# Minibinder mutations against the transcriptional regulator YhcF

The target was YhcF, a GntR-family DNA-binding transcriptional regulator from Eubacteriales, and the sequence used may cover only one domain.

Target sequence: MQIKFDSVKPIYVQIAEAIEDEIITGNLKEGQQCYSQLIISRELNVNPATAAKGINLLVTEGILLKQRGLAMIVANGAREQILEKRKTEGFDALGRELVNEAKKLGLKYEQVIEIIKRYF

The binder was a helical minibinder of 72 residues.

Starting sequence: MEEERDEEENERLFEEILERLEEAARNSDSEEERAAARRKASRLRKMYRRFRKSGASSSQIRLMLRLFERIM

Co-folded model of the target and the binder:
Amino acid sequence: MQIKFDSVKPIYVQIAEAIEDEIITGNLKEGQQCYSQLIISRELNVNPATAAKGINLLVTEGILLKQRGLAMIVANGAREQILEKRKTEGFDALGRELVNEAKKLGLKYEQVIEIIKRYF
Amino acid sequence: MEEERDEEENERLFEEILERLEEAARNSDSEEERAAARRKASRLRKMYRRFRKSGASSSQIRLMLRLFERIM
Repeated sequence: MQIKFDSVKPIYVQIAEAIEDEIITGNLKEGQQCYSQLIISRELNVNPATAAKGINLLVTEGILLKQRGLAMIVANGAREQILEKRKTEGFDALGRELVNEAKKLGLKYEQVIEIIKRYF
Repeated sequence: MEEERDEEENERLFEEILERLEEAARNSDSEEERAAARRKASRLRKMYRRFRKSGASSSQIRLMLRLFERIM
């Protein structure tokens, strides 16, 4: 996922997104162990709390599951959940752009709906 | 055979990231930027070698390469 209007995201978000990308591509499979925040922190020279925050974002969303110790497992259904989230977020942004353009052009709700219906 | 292909893909990714860092090490505008790029290249080489020798899976290696590329 790429953000056009904000080239800088918090590092913990970038860690979370990179892990999600690997799940989407199938490189990191459901049920597979993911690296701990300690390994990520050490290898990328990232503050351990920052790496933990990125991991915990995914745990909170249910994409990663904590096991005893620091092991993390990719949850069953994680790939579908990530894809749905990204489709929804991207489609919402397109919807906002559509409405903003409609307002600039003076189109009313009913006119926008009729245009949309034409293509379904 | 599939693992050998995955390892070849990881090697290509490693080399792509490394070349970008080495180009920055040669050609960035300031010595501070060039030195930073050299340090990053050194860290990338050490990380990749360590994981390959440790018996890390191709999936694990690729994840770390992608994280490095994105974060570093």

The site on the target combined a hydrophobic patch (I11, I15, A18, I19, I40 and L44) with acidic helix residues (E17, D21, E22 and E43) and loop residues such as N27, Y35 and N45. Helix 3 of the binder lay across the patch, while helix 2 approached the target's Y35, E43 and N45. All structures and binding effects here were computed rather than measured, and they may be mistaken.

Each mutant was built on the working design, meaning the best one up to that point, and compared with it.

## M64F

With M64F, the binder ended up with weaker predicted binding. In helix 3, M64 had nestled among the target's Y35, I40, E43 and L44, whereas the mutant could not be placed reliably. A rigid aromatic ring may have fitted poorly where a flexible chain had lain. The mutation was dropped.

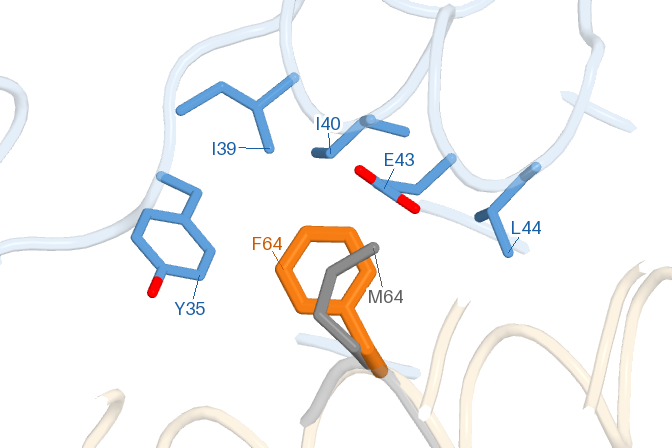
M64F is shown near target Y35, I40, E43 and L44, with the old side chain gray, the new one orange and the target's residues blue. Only one of the repeated predictions is pictured each time, with dashes for its possible hydrogen bonds; a bond that most other predictions lack is treated as absent in the text.

## R62W + M72Q

The predicted effect of R62W + M72Q was that binding got weaker. The binder's R62, in helix 3, had rested against target N27, and its terminal M72 against L44. No dependable pose emerged for the mutant. Either the bulky tryptophan or the loss of a hydrophobic partner for L44 could have been responsible, and neither mutation was kept.

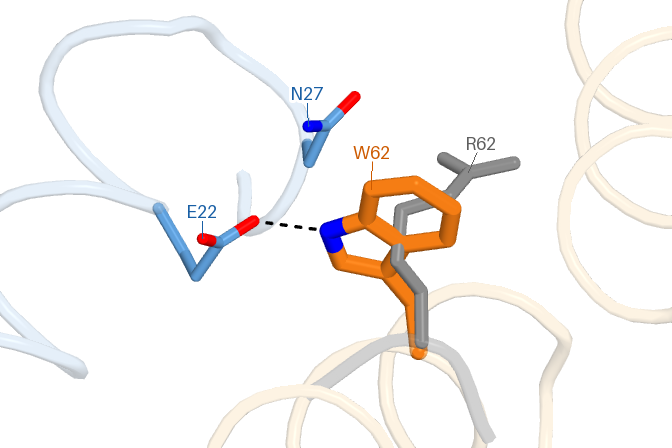
R62W is shown beside target E22 and N27.

## F51D + R62N

Compared with the working design, F51D + R62N showed a large loss of predicted affinity. F51, in the binder's helix 2, had covered target Y35 and E43, while R62 had touched N27. The mutant's position on the target was uncertain. An aspartate beside the acidic E43 could have been repelled, although its effect was not separated from that of R62N. Both were discarded.

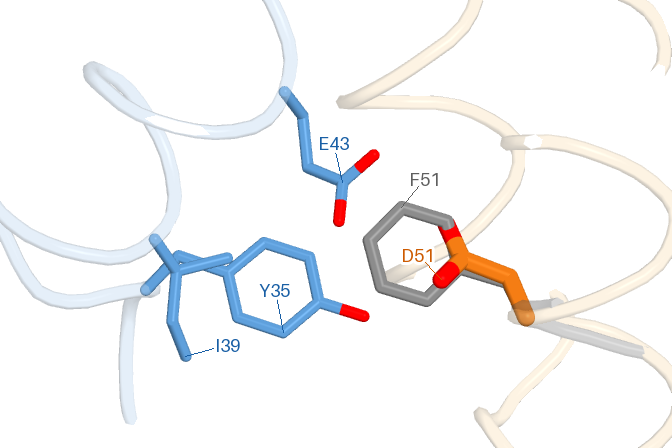
F51D is shown near target Y35, I39 and E43, with the mutant laid onto the earlier design's pose.

## S59A + R62H

For the S59A + R62H mutant, the computed strength of binding grew. In helix 3, S59 had hydrogen-bonded to target N27, whereas alanine only grazed N27 and Q32. H62 kept the contact that arginine had made with N27 and added a hydrogen bond to target E22. Elsewhere, binder R43 gained a hydrogen bond to the backbone of target E43.

The new bonds may have outweighed those lost with the serine, but neither mutation was tested alone. This mutant became the working design.

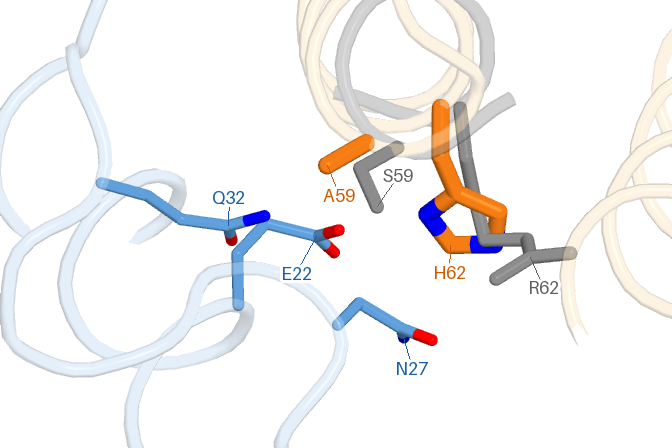
S59A + R62H is shown with target E22, N27 and Q32.

## M64L

The M64L mutant was predicted to bind the target less well. Of the methionine's partners on the target, Y35, I40, E43 and L44, leucine retained only Y35. Binder R43 also lost its hydrogen bond to the target backbone. Together with M64F, this suggested that hydrophobicity was not enough and that methionine's long, unbranched shape mattered. M64 stayed.

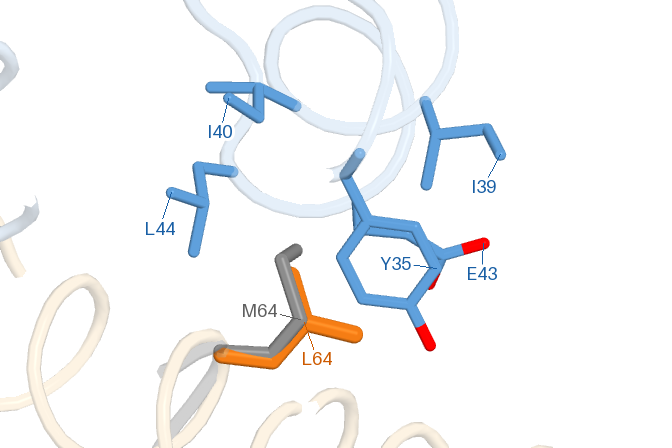
M64L is shown among target Y35, I40, E43 and L44.

## Q60F

As for Q60F, the binder ended up with much weaker modelled binding. Q60, early in helix 3, had lain against target Y35. Phenylalanine might in principle stack with a tyrosine, but the mutant had no trustworthy pose. Its ring may have been too bulky or too nonpolar for this spot beside the target's loop. Glutamine was retained.

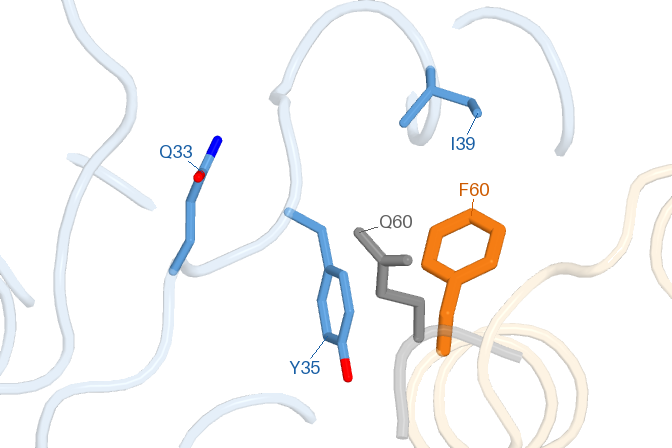
Q60F is shown near target Q33, Y35 and I39.

## R43D

The expected effect of R43D was that binding became far weaker. From helix 2, the binder's R43 had donated a hydrogen bond to the backbone of target E43. Aspartate is short, cannot donate that bond and brings negative charge toward an acidic residue, which may explain why the mutant found no convincing placement. It was set aside.

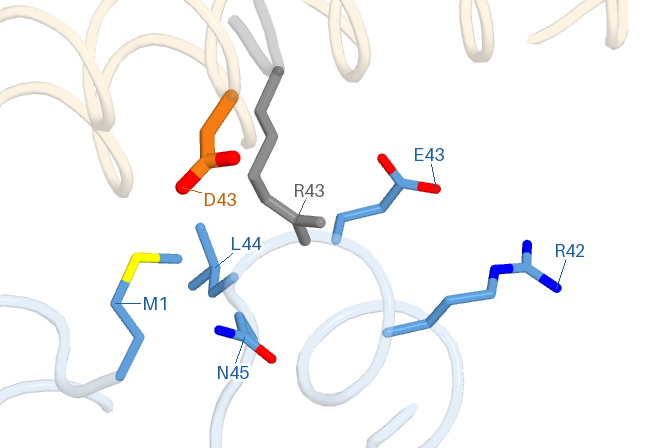
R43D is shown near target R42, E43, L44 and N45.

## R43L

Relative to the working design, the binder carrying R43L lost a great deal of predicted affinity. The hydrogen bond to the backbone of target E43 disappeared, and leucine made no lasting contact in its place. Binder M72 also came away from target L44. Since a neutral replacement fared badly too, charge repulsion was unlikely to be the whole story at this position, and arginine's reach and donor groups probably mattered. R43 stayed.

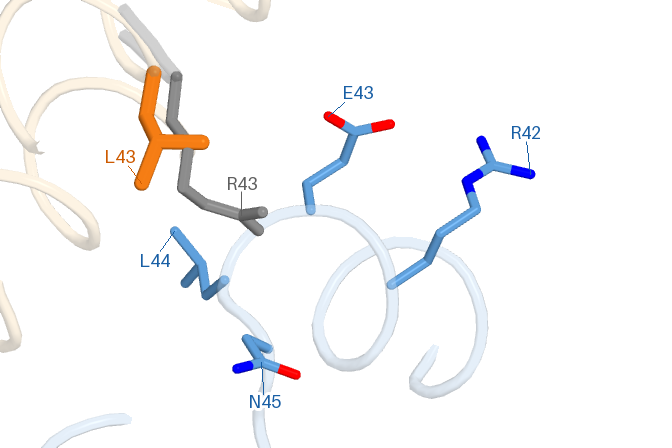
R43L is shown near target R42, E43, L44 and N45.

## H62Y

For the H62Y mutant, the expected strength of binding shrank sharply. The binder's histidine had hydrogen-bonded to target E22 while leaning on N27, and with tyrosine the complex could not be modelled with confidence. Tyrosine can also donate a hydrogen bond, but its larger ring holds the donor farther out. A poor fit for large aromatics would agree with the earlier mutant containing R62W. Histidine was kept.

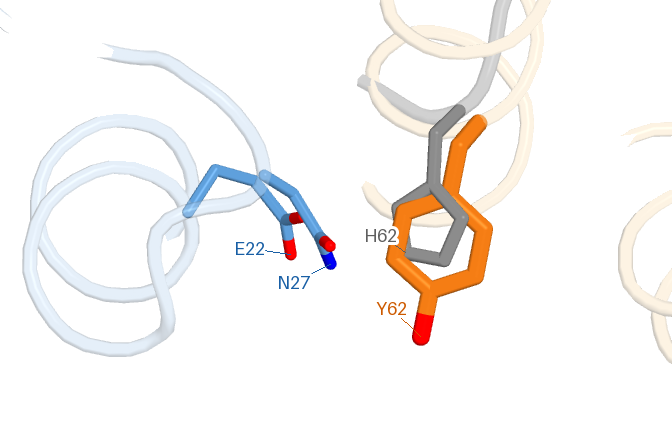
H62Y is shown beside target E22 and N27.

## F51H + M64E

The F51H + M64E mutant bound far worse in the prediction. In the working design, F51 touched target Y35, I39 and E43, and M64 touched Y35, I40, E43 and L44. The mutant lacked a reliable pose. Glutamate would have put a negative charge between hydrophobic residues and the target's E43, a plausible cost, but the histidine's share was unknown. Neither was carried forward.

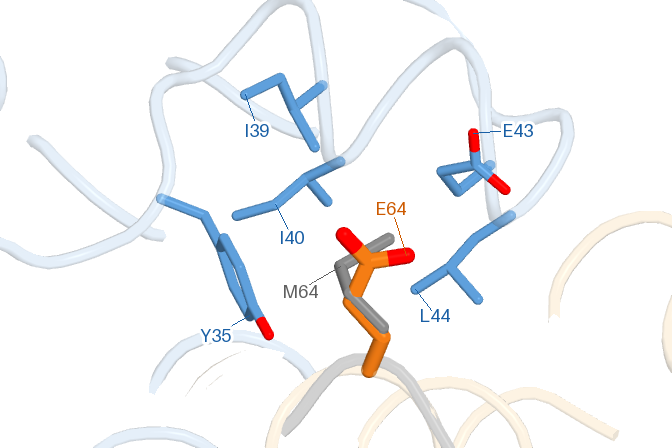
M64E is shown among target Y35, I40, E43 and L44.

## F51Q

With F51Q, the binder ended up with far stronger predicted binding. Phenylalanine had simply rested on target Y35, I39 and E43. Glutamine gave up I39 but stayed against Y35 and formed hydrogen bonds to both Y35 and E43. In helix 3, binder Q60 gained a backbone hydrogen bond to Y35, L63 reached Y35, and I71 reached L44.

A neutral amide can both donate and accept hydrogen bonds, which probably suited the tyrosine and glutamate here. The earlier mutants with aspartate or histidine at this position each carried another mutation, so they did not show whether other polar residues could serve. F51Q joined the working design.

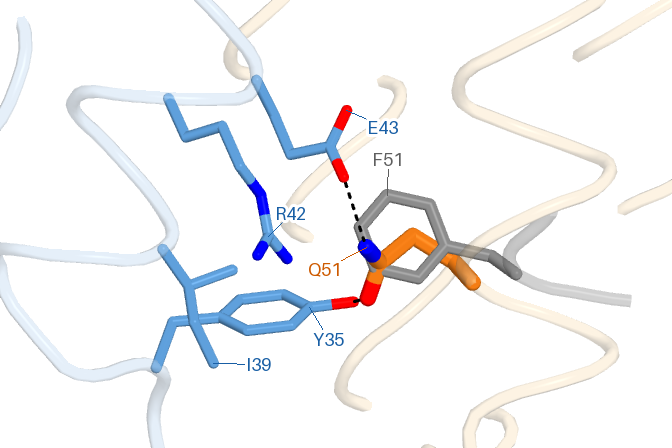
F51Q is shown with target Y35, I39, R42 and E43.

## M47S + A56S

The computed effect of M47S + A56S was that binding became neither stronger nor weaker. In helix 2, serine kept the methionine's contact with target E43 and added a hydrogen bond to it. Binder residue 56, in a loop, only brushed Y35 in either form. Binder R43 gained contact with L44 and N45, while L63 left Y35 and I71 left Q14 and L44. These shifts may have cancelled out, and the working design was unchanged.

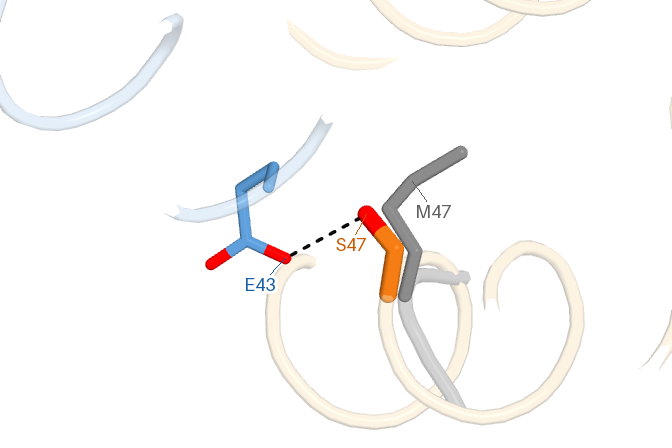
M47S is shown next to target E43.

## R66V

Compared with the working design, R66V showed essentially no change in predicted affinity. In helix 3, R66 had lain against target E22 without a salt bridge, and valine just skimmed A18 and E22. Binder R70 settled against A18, losing both its salt bridge to E17 and an unfavorable approach to K9, and L63 lost Y35. The long basic side chain at position 66 seemed dispensable, but valine brought no advantage and was not adopted.

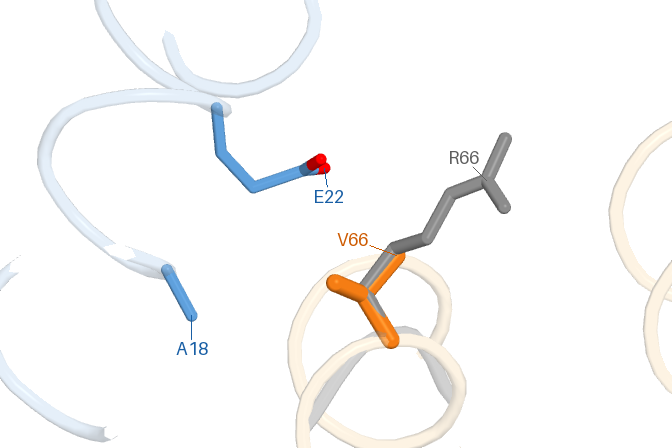
R66V is shown near target A18 and E22.

## E33V + R66V

For the E33V + R66V mutant, the modelled strength of binding held about steady. Binder position 33, in helix 2, had no persistent contact with the target as glutamate or valine. V66 again loosened the contact with E22, with the same shifts at R70 and L63. The resemblance to R66V alone suggested that E33V added little, and the pair was not kept.

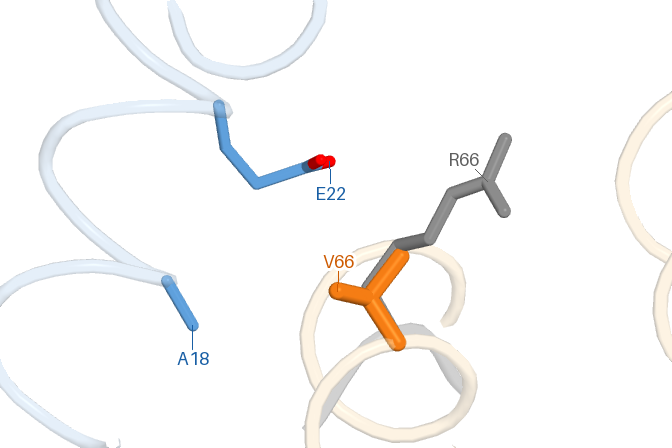
R66V is shown with target A18 and E22.

## M47S + I71L

The M47S + I71L mutant was predicted to bind about as well as the working design. S47 hydrogen-bonded to both the side chain and backbone of target E43, which methionine had only touched. At the end of helix 3, leucine kept the isoleucine's contact with Q14 but lost L44.

Binder R43 gained N45 and R70 gained A18, while L63 lost Y35 and M64 lost E43 and L44. New polar bonds may have offset the looser packing. Neither mutation was adopted.

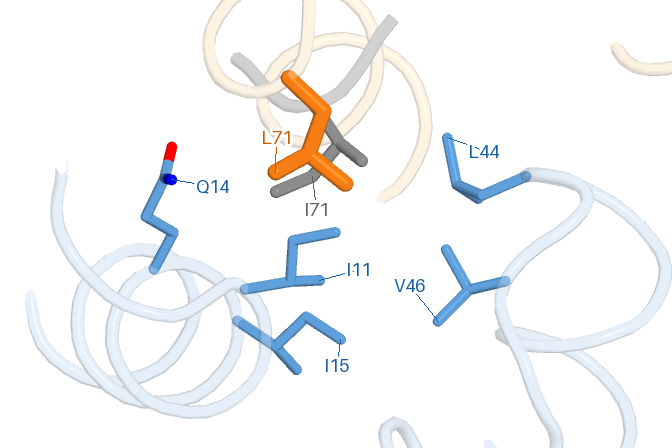
I71L is shown near target I11, Q14, I15 and L44.

## E31P + K40N

As for E31P + K40N, the binder ended up with much the same computed binding. Both positions were in helix 2, and neither engaged the target consistently before or after. Proline can disrupt a helix, but may have been tolerated so near its beginning. Binder R70 picked up target Q14 and L63 lost Y35, shifts with no evident link to the mutated residues. The working design stood.

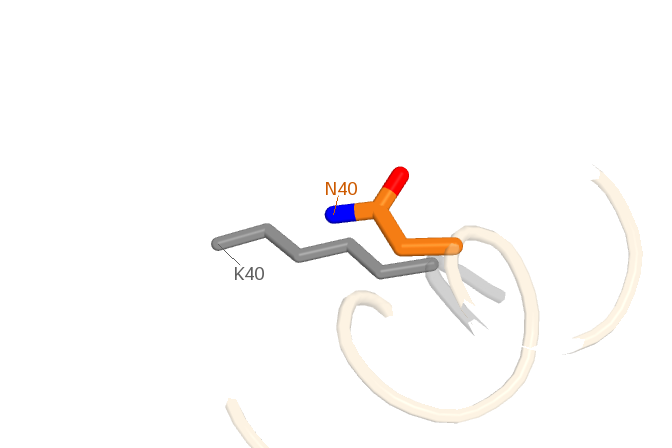
K40N is shown with no target residue close enough to be drawn.

## Q60D + R66K

The predicted effect of Q60D + R66K was a large weakening of binding. D60 kept the backbone hydrogen bond and contact with target Y35 but lost the glutamine's contact with Q33. K66 made only glancing contact with E22, where arginine had rested. Binder Q51 no longer lay against Y35 and I71 left Q14 and L44, although R70 gained A18.

Because position 66 had tolerated valine, the shorter, charged aspartate was the likelier cause, though it was not tested alone. Both mutations were dropped.

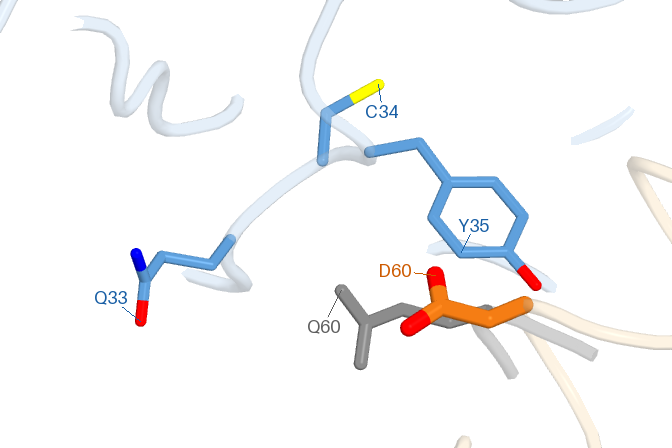
Q60D is shown near target Q33, C34 and Y35.

## M47S

In comparison with the working design, M47S alone left predicted affinity about the same. Serine again added a hydrogen bond to target E43 while keeping the methionine's contact. Binder R43 gained a hydrogen bond to the backbone of target R42 and touched L44 and N45, but I71 lost Q14 and L44. As in the paired mutants, the extra hydrogen bonding gave no net benefit, and M47 stayed.

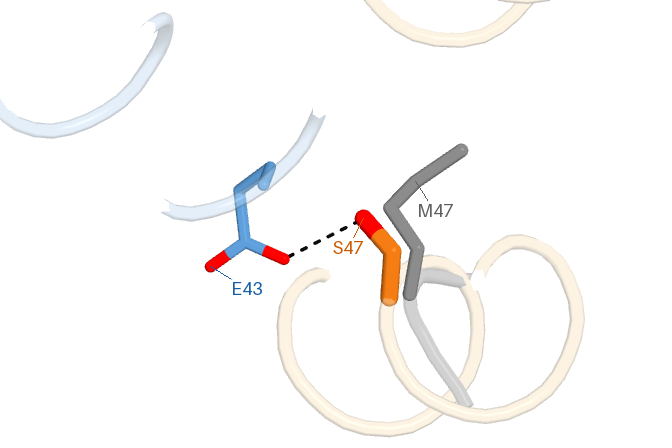
M47S is shown beside target E43.

## The final design

The best design overall was the starting binder with F51Q + S59A + R62H. Its predicted binding was far better than at the start, and its interface was modelled with confidence.

Final sequence: MEEERDEEENERLFEEILERLEEAARNSDSEEERAAARRKASRLRKMYRRQRKSGASSAQIHLMLRLFERIM

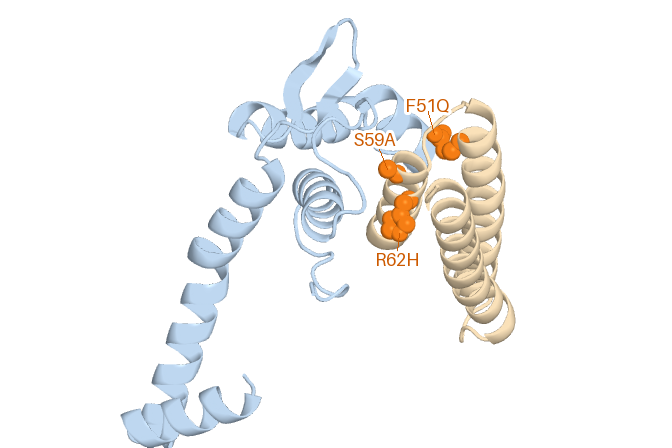
The whole final complex is shown with the target pale blue, the binder pale orange and the side chains that differ from the start as orange spheres.

## What the target wanted from a binder

The predictions favored a hydrophobic face on helix 3, bordered by well-placed polar groups. Binder L63, M64, L67, F68, I71 and M72 covered the patch that included target I15, A18, I19, I40 and L44. Flexible methionine did better at position 64 than leucine or phenylalanine. L63, L67 and F68 were never varied, nor were R50 and R70, which formed salt bridges to target E43 and to E17 and D21, respectively.

Around that core, the models favored a neutral amide at binder position 51 to bond with target Y35 and E43, glutamine at 60 beside Q33 and Y35, and a long, basic arginine at 43 to reach the target backbone. Histidine at 62, introduced along with alanine at 59, supplied a compact hydrogen-bonding partner for E22. The changes tried at binder positions 31, 33, 40, 47, 56 and 71, and valine at 66, made little predicted difference.

The predictions argued against large aromatics at binder positions 60, 62 and 64, and against leucine or aspartate at 43. Acidic residues at 51, 60 and 64 also looked best avoided, although each was seen only alongside another mutation.